# Swaps in a minibinder against a bacterial ABC transporter ATP-binding protein

The target is the ATP-binding protein of a bacterial ABC transporter, or possibly one domain of it. Its site combines helical surfaces with loops, offering nonpolar side chains bordered by charged ones.

Target sequence: MLNLSAINVDLAGNRILRDVNASFESSKTIGIVGRNGAGKTTLLRTIMGLTKIKSGKIAFDGADLTAMPGHKRAALKVGYAPEDRVIFPTMTVAENLNLPCEVQGQSKSDIAARIQTVLKVVPQLEPMLGRSGSALSGGQGKMVALARAIMVGTRLLMLDEPFQGLAPKLARDYTEALGRLKELQPDLCVVITESNVKLLGDIPDQIWTIERGSITLN

Starting binder, 65 residues: MTVEELREMMEKSPNNKDKLTEGLKLVLYYFLYGADGDFDEDSEEEEKEIEEIVKMLRKMLEKIN

Backbone model:
């Protein structure tokens, strides 16, 4: 599914990812656990093509992504929920959800059908679709960012510290949404980063540890 | 690409679906996903301008259909 071979990444002259080798398979939920600054966000951004690699190779479903610019990876059925910059506050929830699909050039009817599928995963968003992003709590915004990533993330879904700072009820809602997603899309690979393994509970099938830019399977 | 370059592209190519879609892609990747680029992600003024550009791009693309 996703293969990282000898990935090295420098940011501002500092080596952030160091000889990263990893394989993330279809149908697996992958936890990546490490302290803040260990390279978690840089790893996800590297896979998204948002950060240049110094060396190494990225392969996704047999295709070499290494030379593919980040904005051209938009067609790859990869969903991404970054840790911050969650939503556009003056756009409605529905408008925020639609954006990645519109970037892919999907028709209005296809987007509407996809919304209905995603609402089975995150049903609490249905009454909020017309609500402005500015009317949401930070936790509700994270649920919208999850749903937005799911809108296009039918092969790979990457979630950067989704449980960090989340109230217990919203963390349970998020976990239940991930459970429903696994039932609806059993072949999906999900990658979740967190600073504390306890936040992941029993969600992941595999846990990788990242420390000072190096990653190892537990 | 800067906010001004996005506005110029929209003025020069108001009916070009491919260019307008590329504009949305650039906003998604550089502003929401945090790719390295010309946008100042910490500026409240630039955030508001980018949101208005997104709304405008979406309206222009809707008219083409």
């Amino acid at each position: 599914m996703l293969n990282l071979s000898a990935i090295n990444v420098d940011l501002a002259g500092n080596r952030i990812l160091r000889d990263v080798n990893a394989s993330f398979e279809s149908s697996k939920t992958i936890g990546i656990v490490g302290r803040n600054g260990a390279g978690k966000t840089t790893l996800l951004r590297t896979i998204m093509g948002l950060t240049k690699i110094k060396s190494g190779k990225i392969a996704f479903d047999g295709a070499d992504l290494t030379a593919m610019p980040g904005h051209k990876r938009a067609a790859l059925k990869v969903g991404y929920a970054p840790e911050d910059r969650v939503i556009f506050p003056t756009m409605t929830v529905a408008e925020n959800l639609n954006l990645p699909c519109e970037v892919q050039g999907q028709s209005k009817s296809d987007i509407a059908a996809r919304i209905q599928t995603v609402l089975k995963v995150v049903p609490q968003l249905e009454p909020m679709l017309g609500r402005s992003g500015s009317a949401l709590s930070g936790g509700q915004g994270k649920m919208v960012a999850l749903a937005r990533a799911i809108m296009v993330g039918t092969r790979l879904l990457m979630l950067d510290e989704p449980f960090q700072g989340l109230a217990p009820k919203l963390a349970r809602d998020y976990t239940e949404a991930l459970g429903r997603l696994k039932e609806l899309q059993p072949d999906l690979c999900v990658v979740i980063t967190e600073s504390n393994v306890k936040l992941l509970g029993d969600i992941p099938d595999q846990i990788w540890t990242i420390e000072r830019g190096s990653i190892t399977l537990n | 690409m800067t906010v001004e370059e996005l506005r110029e592209m929209m003025e020069k190519s108001p009916n070009n679906k491919d260019k307008l879609t590329e504009g949305l892609k650039l906003v998604l990747y550089y502003f929401l996903y945090g790719a390295d680029g010309d946008f100042d992600e910490d500026s409240e003024e630039e955030e508001k301008e980018i949101e208005e550009i997104v709304k405008m791009l979406r309206k222009m693309l809707e008219k083409i259909n």

The starting binder's second helix lies across target M48, L50, H71, Y80 and V103. Its third helix follows the target's F88–M91 loop toward E102 and K108. All structures and binding effects described here are computed, and none is measured.

## 1. Y33V

Adding Y33V to the binder should make binding weaker. Binder Y33, in the second helix, rests against target M48, L50 and Y80, and its backbone hydrogen-bonds to R45. The valine variant cannot be placed reliably on the target. A shorter side chain may cover this patch less well, but that is an inference. The starting design remains the running best.

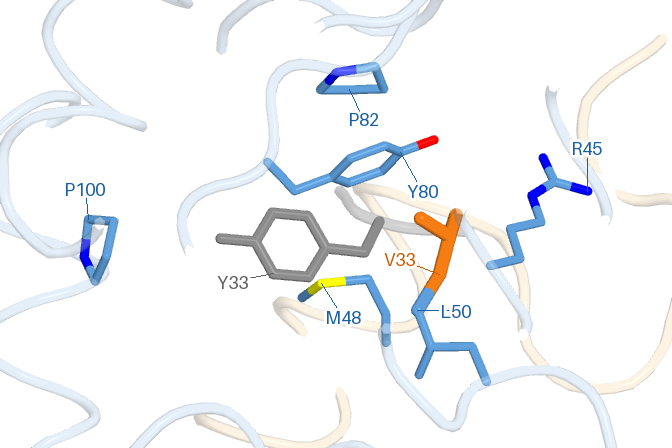
Y33V near target M48, L50 and Y80, with the old side chain in gray, the new one in orange and target residues in blue. Only one of the repeated predictions is pictured each time, with dashes for its possible hydrogen bonds; only those that persist from model to model count as bonds in the text.

## 2. Y33N

The predicted binding outcome for Y33N, compared with the running best, is a loss. Again no dependable pose emerges. Asparagine puts a small polar amide where the ring meets target M48, L50 and Y80, plausibly a poor match for these largely nonpolar neighbors. Y33 stays.

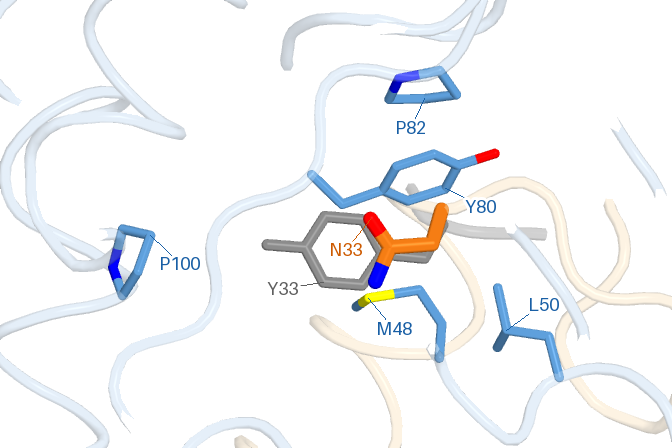
Y33N beside target M48, L50 and Y80.

## 3. L28N, Y33V and A35W

This variant is predicted to bind about as tightly as the running best. In the second helix, binder residue 28 leaves target P100 and V103 for L99, while loop residue 35 loses its contact with L50. V33 keeps the tyrosine's partners here, so valine can serve in some settings. Binder Y29 also trades a hydrogen bond to the backbone of target A74 for bonds to those of M48 and L50. The contacts do not reveal what offsets the cost of Y33V alone, and no swap is kept.

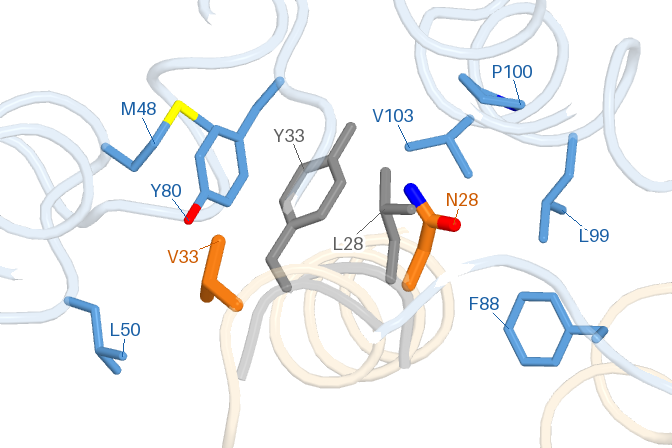
Y33V and L28N among target M48, Y80, L99, P100 and V103.

## 4. E41L

With E41L, predicted affinity holds. Binder E41, in the third helix, only grazes target R85, and leucine finds no lasting partner, which suggests a peripheral position. Elsewhere, binder L28 reaches target F88 and binder Y29 loses its hydrogen bond to A74. The running best is unchanged.

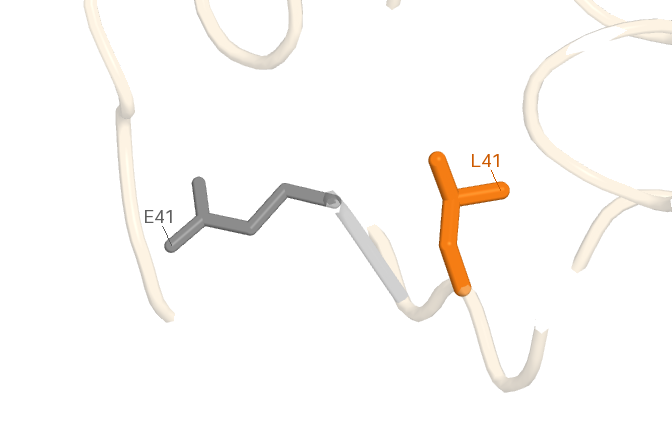
E41L, with the old binder laid onto the new pose and no target residue close enough to draw.

## 5. L24W, K25L and R58K

With L24W, K25L and R58K in place, the binder is predicted to fall far below the running best. In the second helix, binder L24 skims target L99, E102 and V103, and K25 lies against H71 and V103. In the third, R58 forms salt bridges with target E95 and E102. The variant has no trustworthy pose. Tryptophan could crowd the interface, but no single swap can be blamed, and all are dropped.

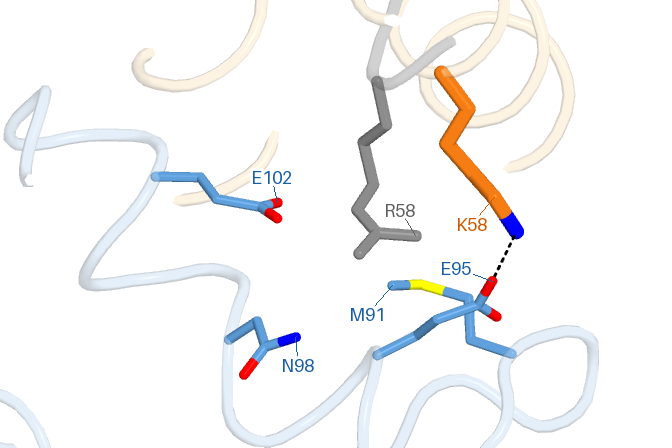
R58K near target M91, E95 and E102.

## 6. K55S

Predicted affinity for the K55S variant goes down. Binder K55, in the third helix, hydrogen-bonds to target T90 and lies along T90 and M91. With serine, the pose becomes uncertain. Serine is probably too short to replace lysine's combination of carbon chain and polar tip, and it is less favorable in a helix. K55 stays.

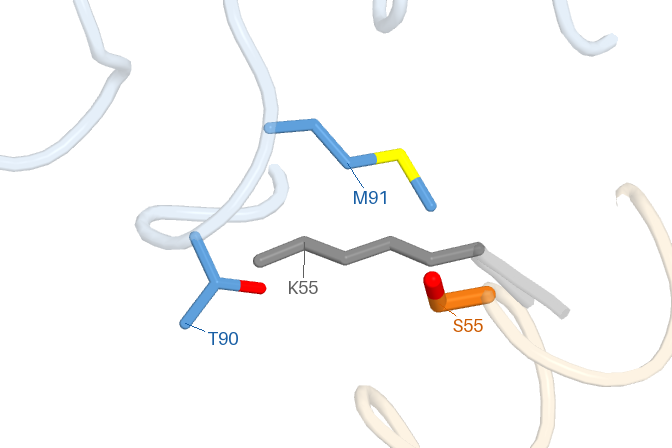
K55S beside target T90 and M91.

## 7. L32F, Y33I and E51R

Adding L32F, Y33I and E51R should make binding much weaker. Binder L32 normally touches target F88 and R148, next to the patch covered by Y33. Binder E51, in the third helix, lies along target F88–T90 and hydrogen-bonds to the side chain and backbone of T90. No reliable complex is modelled. Extra bulk, a lost ring and a charge reversal could each contribute, and the set is discarded.

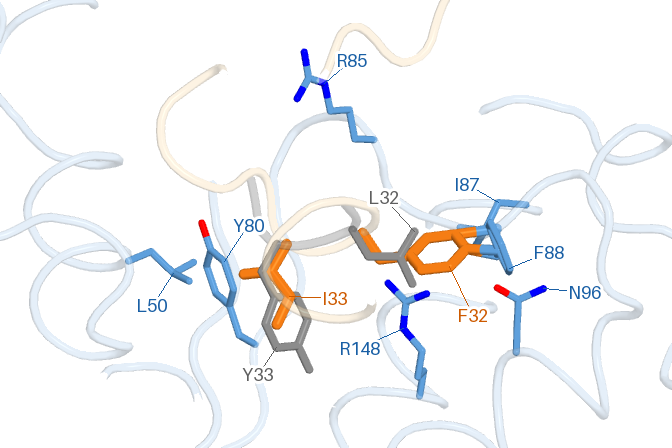
Y33I and L32F among target L50, Y80, F88 and R148.

## 8. L32I

The computed binding outcome for L32I is a gain over the running best. This second-helix position touches target F88 and R148 both before and after, so the contacts do not explain the improvement. Isoleucine is equally large and nonpolar but branches closer to the backbone, which may fit better beside the F88 ring. This variant becomes the running best.

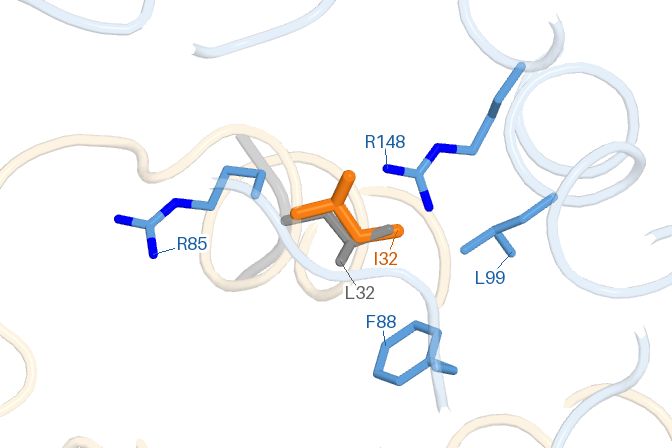
L32I near target F88, L99 and R148.

## 9. Y29H

The Y29H variant is expected to bind less tightly than the running best. Binder Y29, in the second helix, sits against target L50, G70 and H71. Histidine keeps these neighbors, adds M48, and hydrogen-bonds to the backbones of M48 and G70. However, binder A35 leaves target L50, binder R58 loses its hydrogen bond to E95, and binder E62 loses its salt bridge with K108. Those losses may outweigh the local gains. The swap is not adopted here.

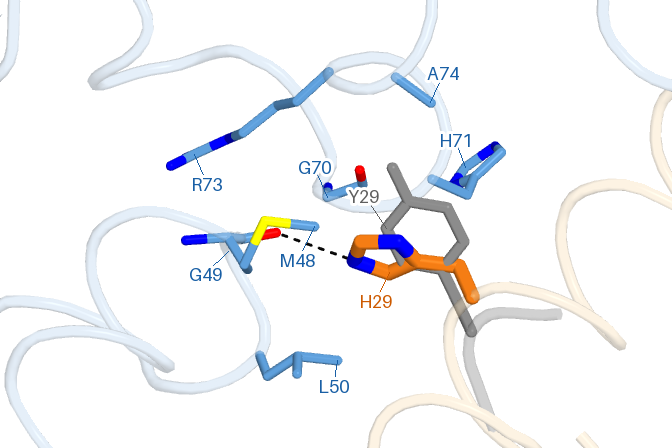
Y29H among target M48, L50, G70 and H71.

## 10. K25Q, Y29H and R58K

As a result of K25Q, Y29H and R58K, predicted affinity increases. Binder Q25 keeps the lysine's contact with target V103, reaches H71 and hydrogen-bonds to K72. A neutral amide may suit that positive neighbor better than another lysine does. H29 now bonds to the backbones of target G49 and G70. Binder K58 retains the salt bridge with E102 but loses the arginine's hydrogen bond to E95.

Since Y29H alone is a predicted loss, the gain appears to depend on one or both companion swaps. All three enter the running best.

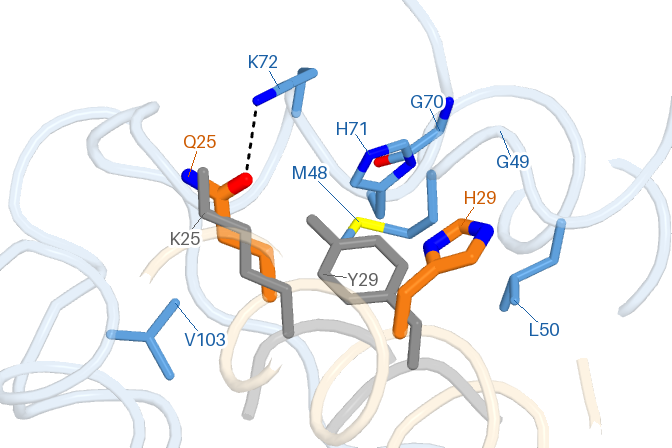
Y29H and K25Q near target G49, G70, H71, K72 and V103.

## 11. E22Q, L28H and Y33F

With E22Q, L28H and Y33F in its second helix, the binder is computed to underperform the running best by a wide margin. Beforehand, binder E22 hydrogen-bonds to target H71, L28 nestles against P100 and V103, and Y33 meets M48 and Y80. The variant yields no credible pose. A polar ring may sit poorly against P100 and V103, though its effect cannot be separated from the lost charge and hydroxyl. None of the swaps is kept.

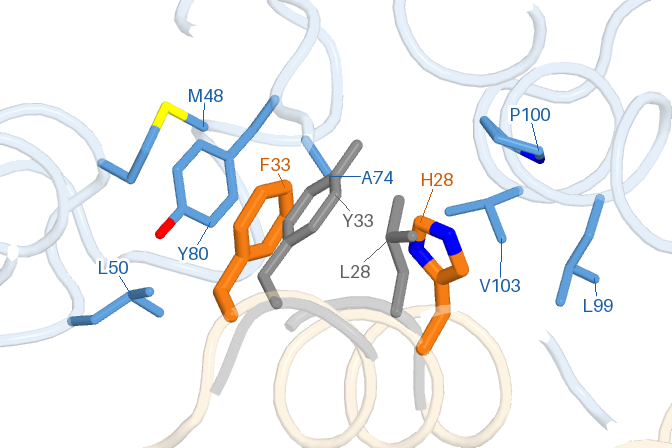
Y33F and L28H near target M48, Y80, P100 and V103.

## 12. E47I

Predicted affinity for the E47I variant goes up. Binder residue 47, in the third helix, contacts target P89 with either side chain. Proline's ring offers a nonpolar surface, so isoleucine probably covers it at less cost than a glutamate, whose charge prefers water. E47I joins the running best.

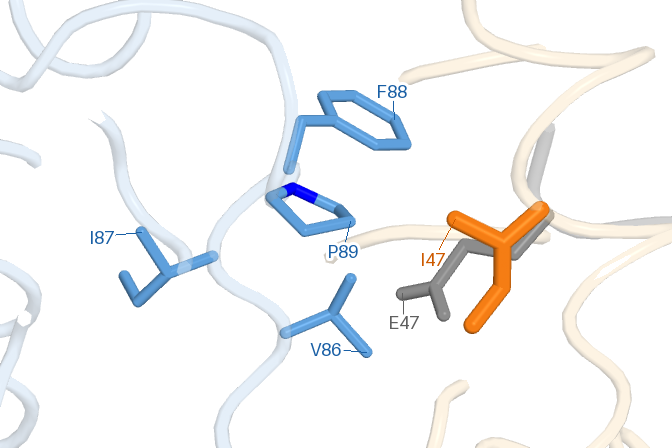
E47I beside target F88 and P89.

## 13. E22T, L26R and K55D

Adding E22T, L26R and K55D should make binding far weaker. In the binder's second helix, residue 22 gives up its hydrogen bond to target H71 for one to K72. R26 touches H71 as leucine does, but brings positive charge toward K72. In the third helix, D55 loses the lysine's light contact with target T90 and M91. This echoes K55S in suggesting a need for length at 55, although the causes are entangled. The running best stands.

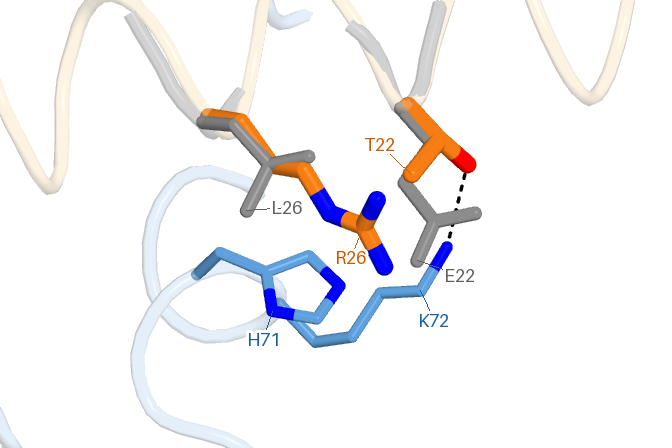
E22T and L26R beside target H71 and K72.

## 14. G37K

The predicted binding outcome for G37K is a wash. Neither glycine nor lysine at this binder loop position makes a persistent target contact, which may explain the tolerance. Elsewhere, binder V27, I32 and Y33 pick up target F88, L99 and L50 respectively, while H29 loses contact with G49. G37 stays.

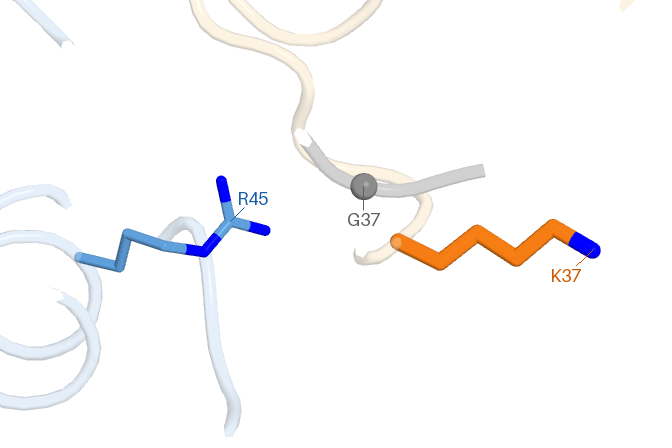
G37K with target R45.

## 15. L26M, G34D and A35V

This variant is predicted to bind less tightly than the running best. Binder M26 preserves the contact with target H71. At the end of the second helix, G34 only brushes target R45 and L50, whereas D34 forms a salt bridge with R45 and leans on L50. Loop residue 35 shifts from target V86 to D84, and binder Q25 loses its hydrogen bond to K72. Replacing glycine may strain the turn, and valine is an unlikely partner for aspartate, but neither explanation is isolated. All three swaps are dropped.

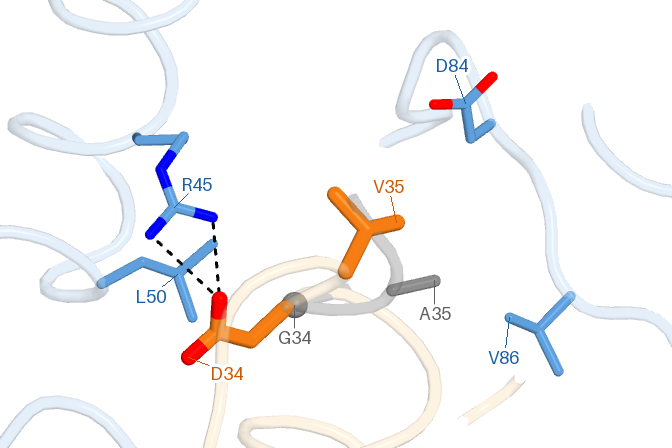
G34D and A35V near target R45, L50, D84 and V86.

## 16. Y33F, E51Q and E62S

As a result of Y33F, E51Q and E62S, computed affinity decreases. Binder F33 keeps target M48 and Y80. Q51 still hydrogen-bonds to target T90 and adds the backbone of M91, but leaves P89. Near the end of the third helix, S62 loses the glutamate's salt bridge with target K108. That is a plausible cost, though not one tested alone. The running best is retained.

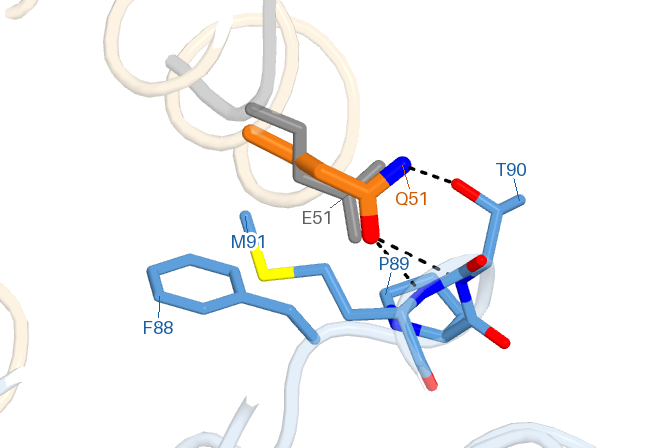
E51Q beside target F88, P89, T90 and M91.

## 17. D36R

With D36R in place, the binder is predicted to outbind the running best. Binder D36, in the loop, forms a salt bridge with target R45 but sits near the like-charged D84. Arginine removes both interactions and lies against R45 despite their shared charge, while binder K55 gains contact with target M91. Relief of the repulsion from D84 may help, and arginines can stack, but the contacts do not fully explain the gain. D36R is kept.

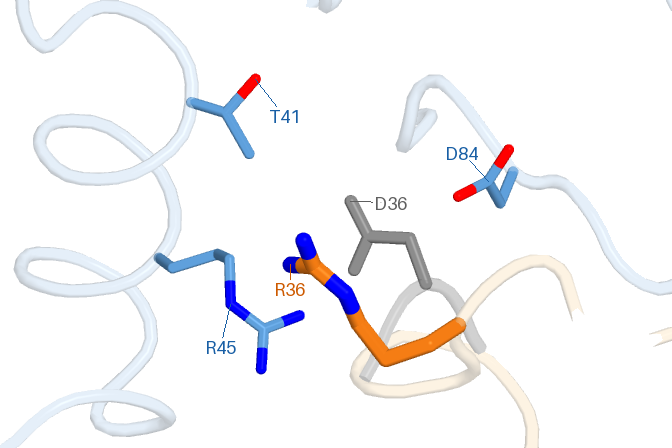
D36R near target T41, R45 and D84.

## What this target wants from a binder

The best design carries K25Q, Y29H, L32I, D36R, E47I and R58K. It is predicted to bind far better than the start, with a confidently modelled interface.

Final sequence: MTVEELREMMEKSPNNKDKLTEGLQLVLHYFIYGARGDFDEDSEEEIKEIEEIVKMLKKMLEKIN

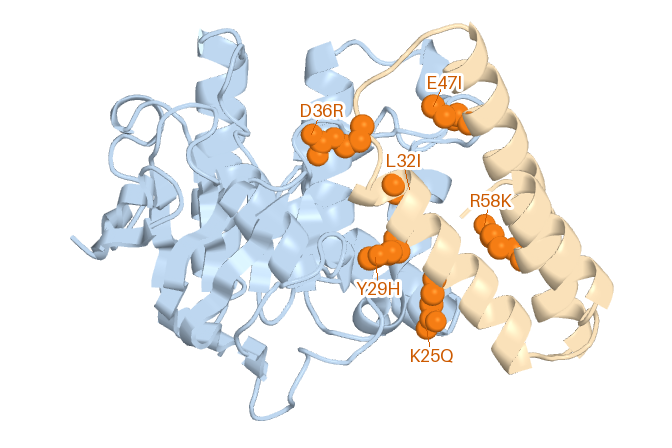
The final complex, with the target in pale blue, the binder in pale orange and side chains that differ from the start as orange spheres.

The predictions favor a nonpolar center: binder L28 against target P100 and V103, Y33 against M48 and Y80, and I32, I47, I50 and V54 along the F88–M91 loop. Isoleucine is individually supported at 32 and 47.

Around that center, they favor polar partners. Binder E22 and Q25 meet target H71, and H29 bonds to the backbone of G70, though histidine is favored only in combination. Binder E51 and K55 hydrogen-bond to target T90, while K58 and E62 pair with E102 and K108. In the binder loop, arginine is preferred to aspartate at 36.

The predictions argue against small side chains at 33 as lone swaps and against shortening K55, while the swaps tried at 37 and 41 make little difference. They also caution against chasing individual bonds, since a new hydrogen bond or salt bridge can accompany weaker predicted binding.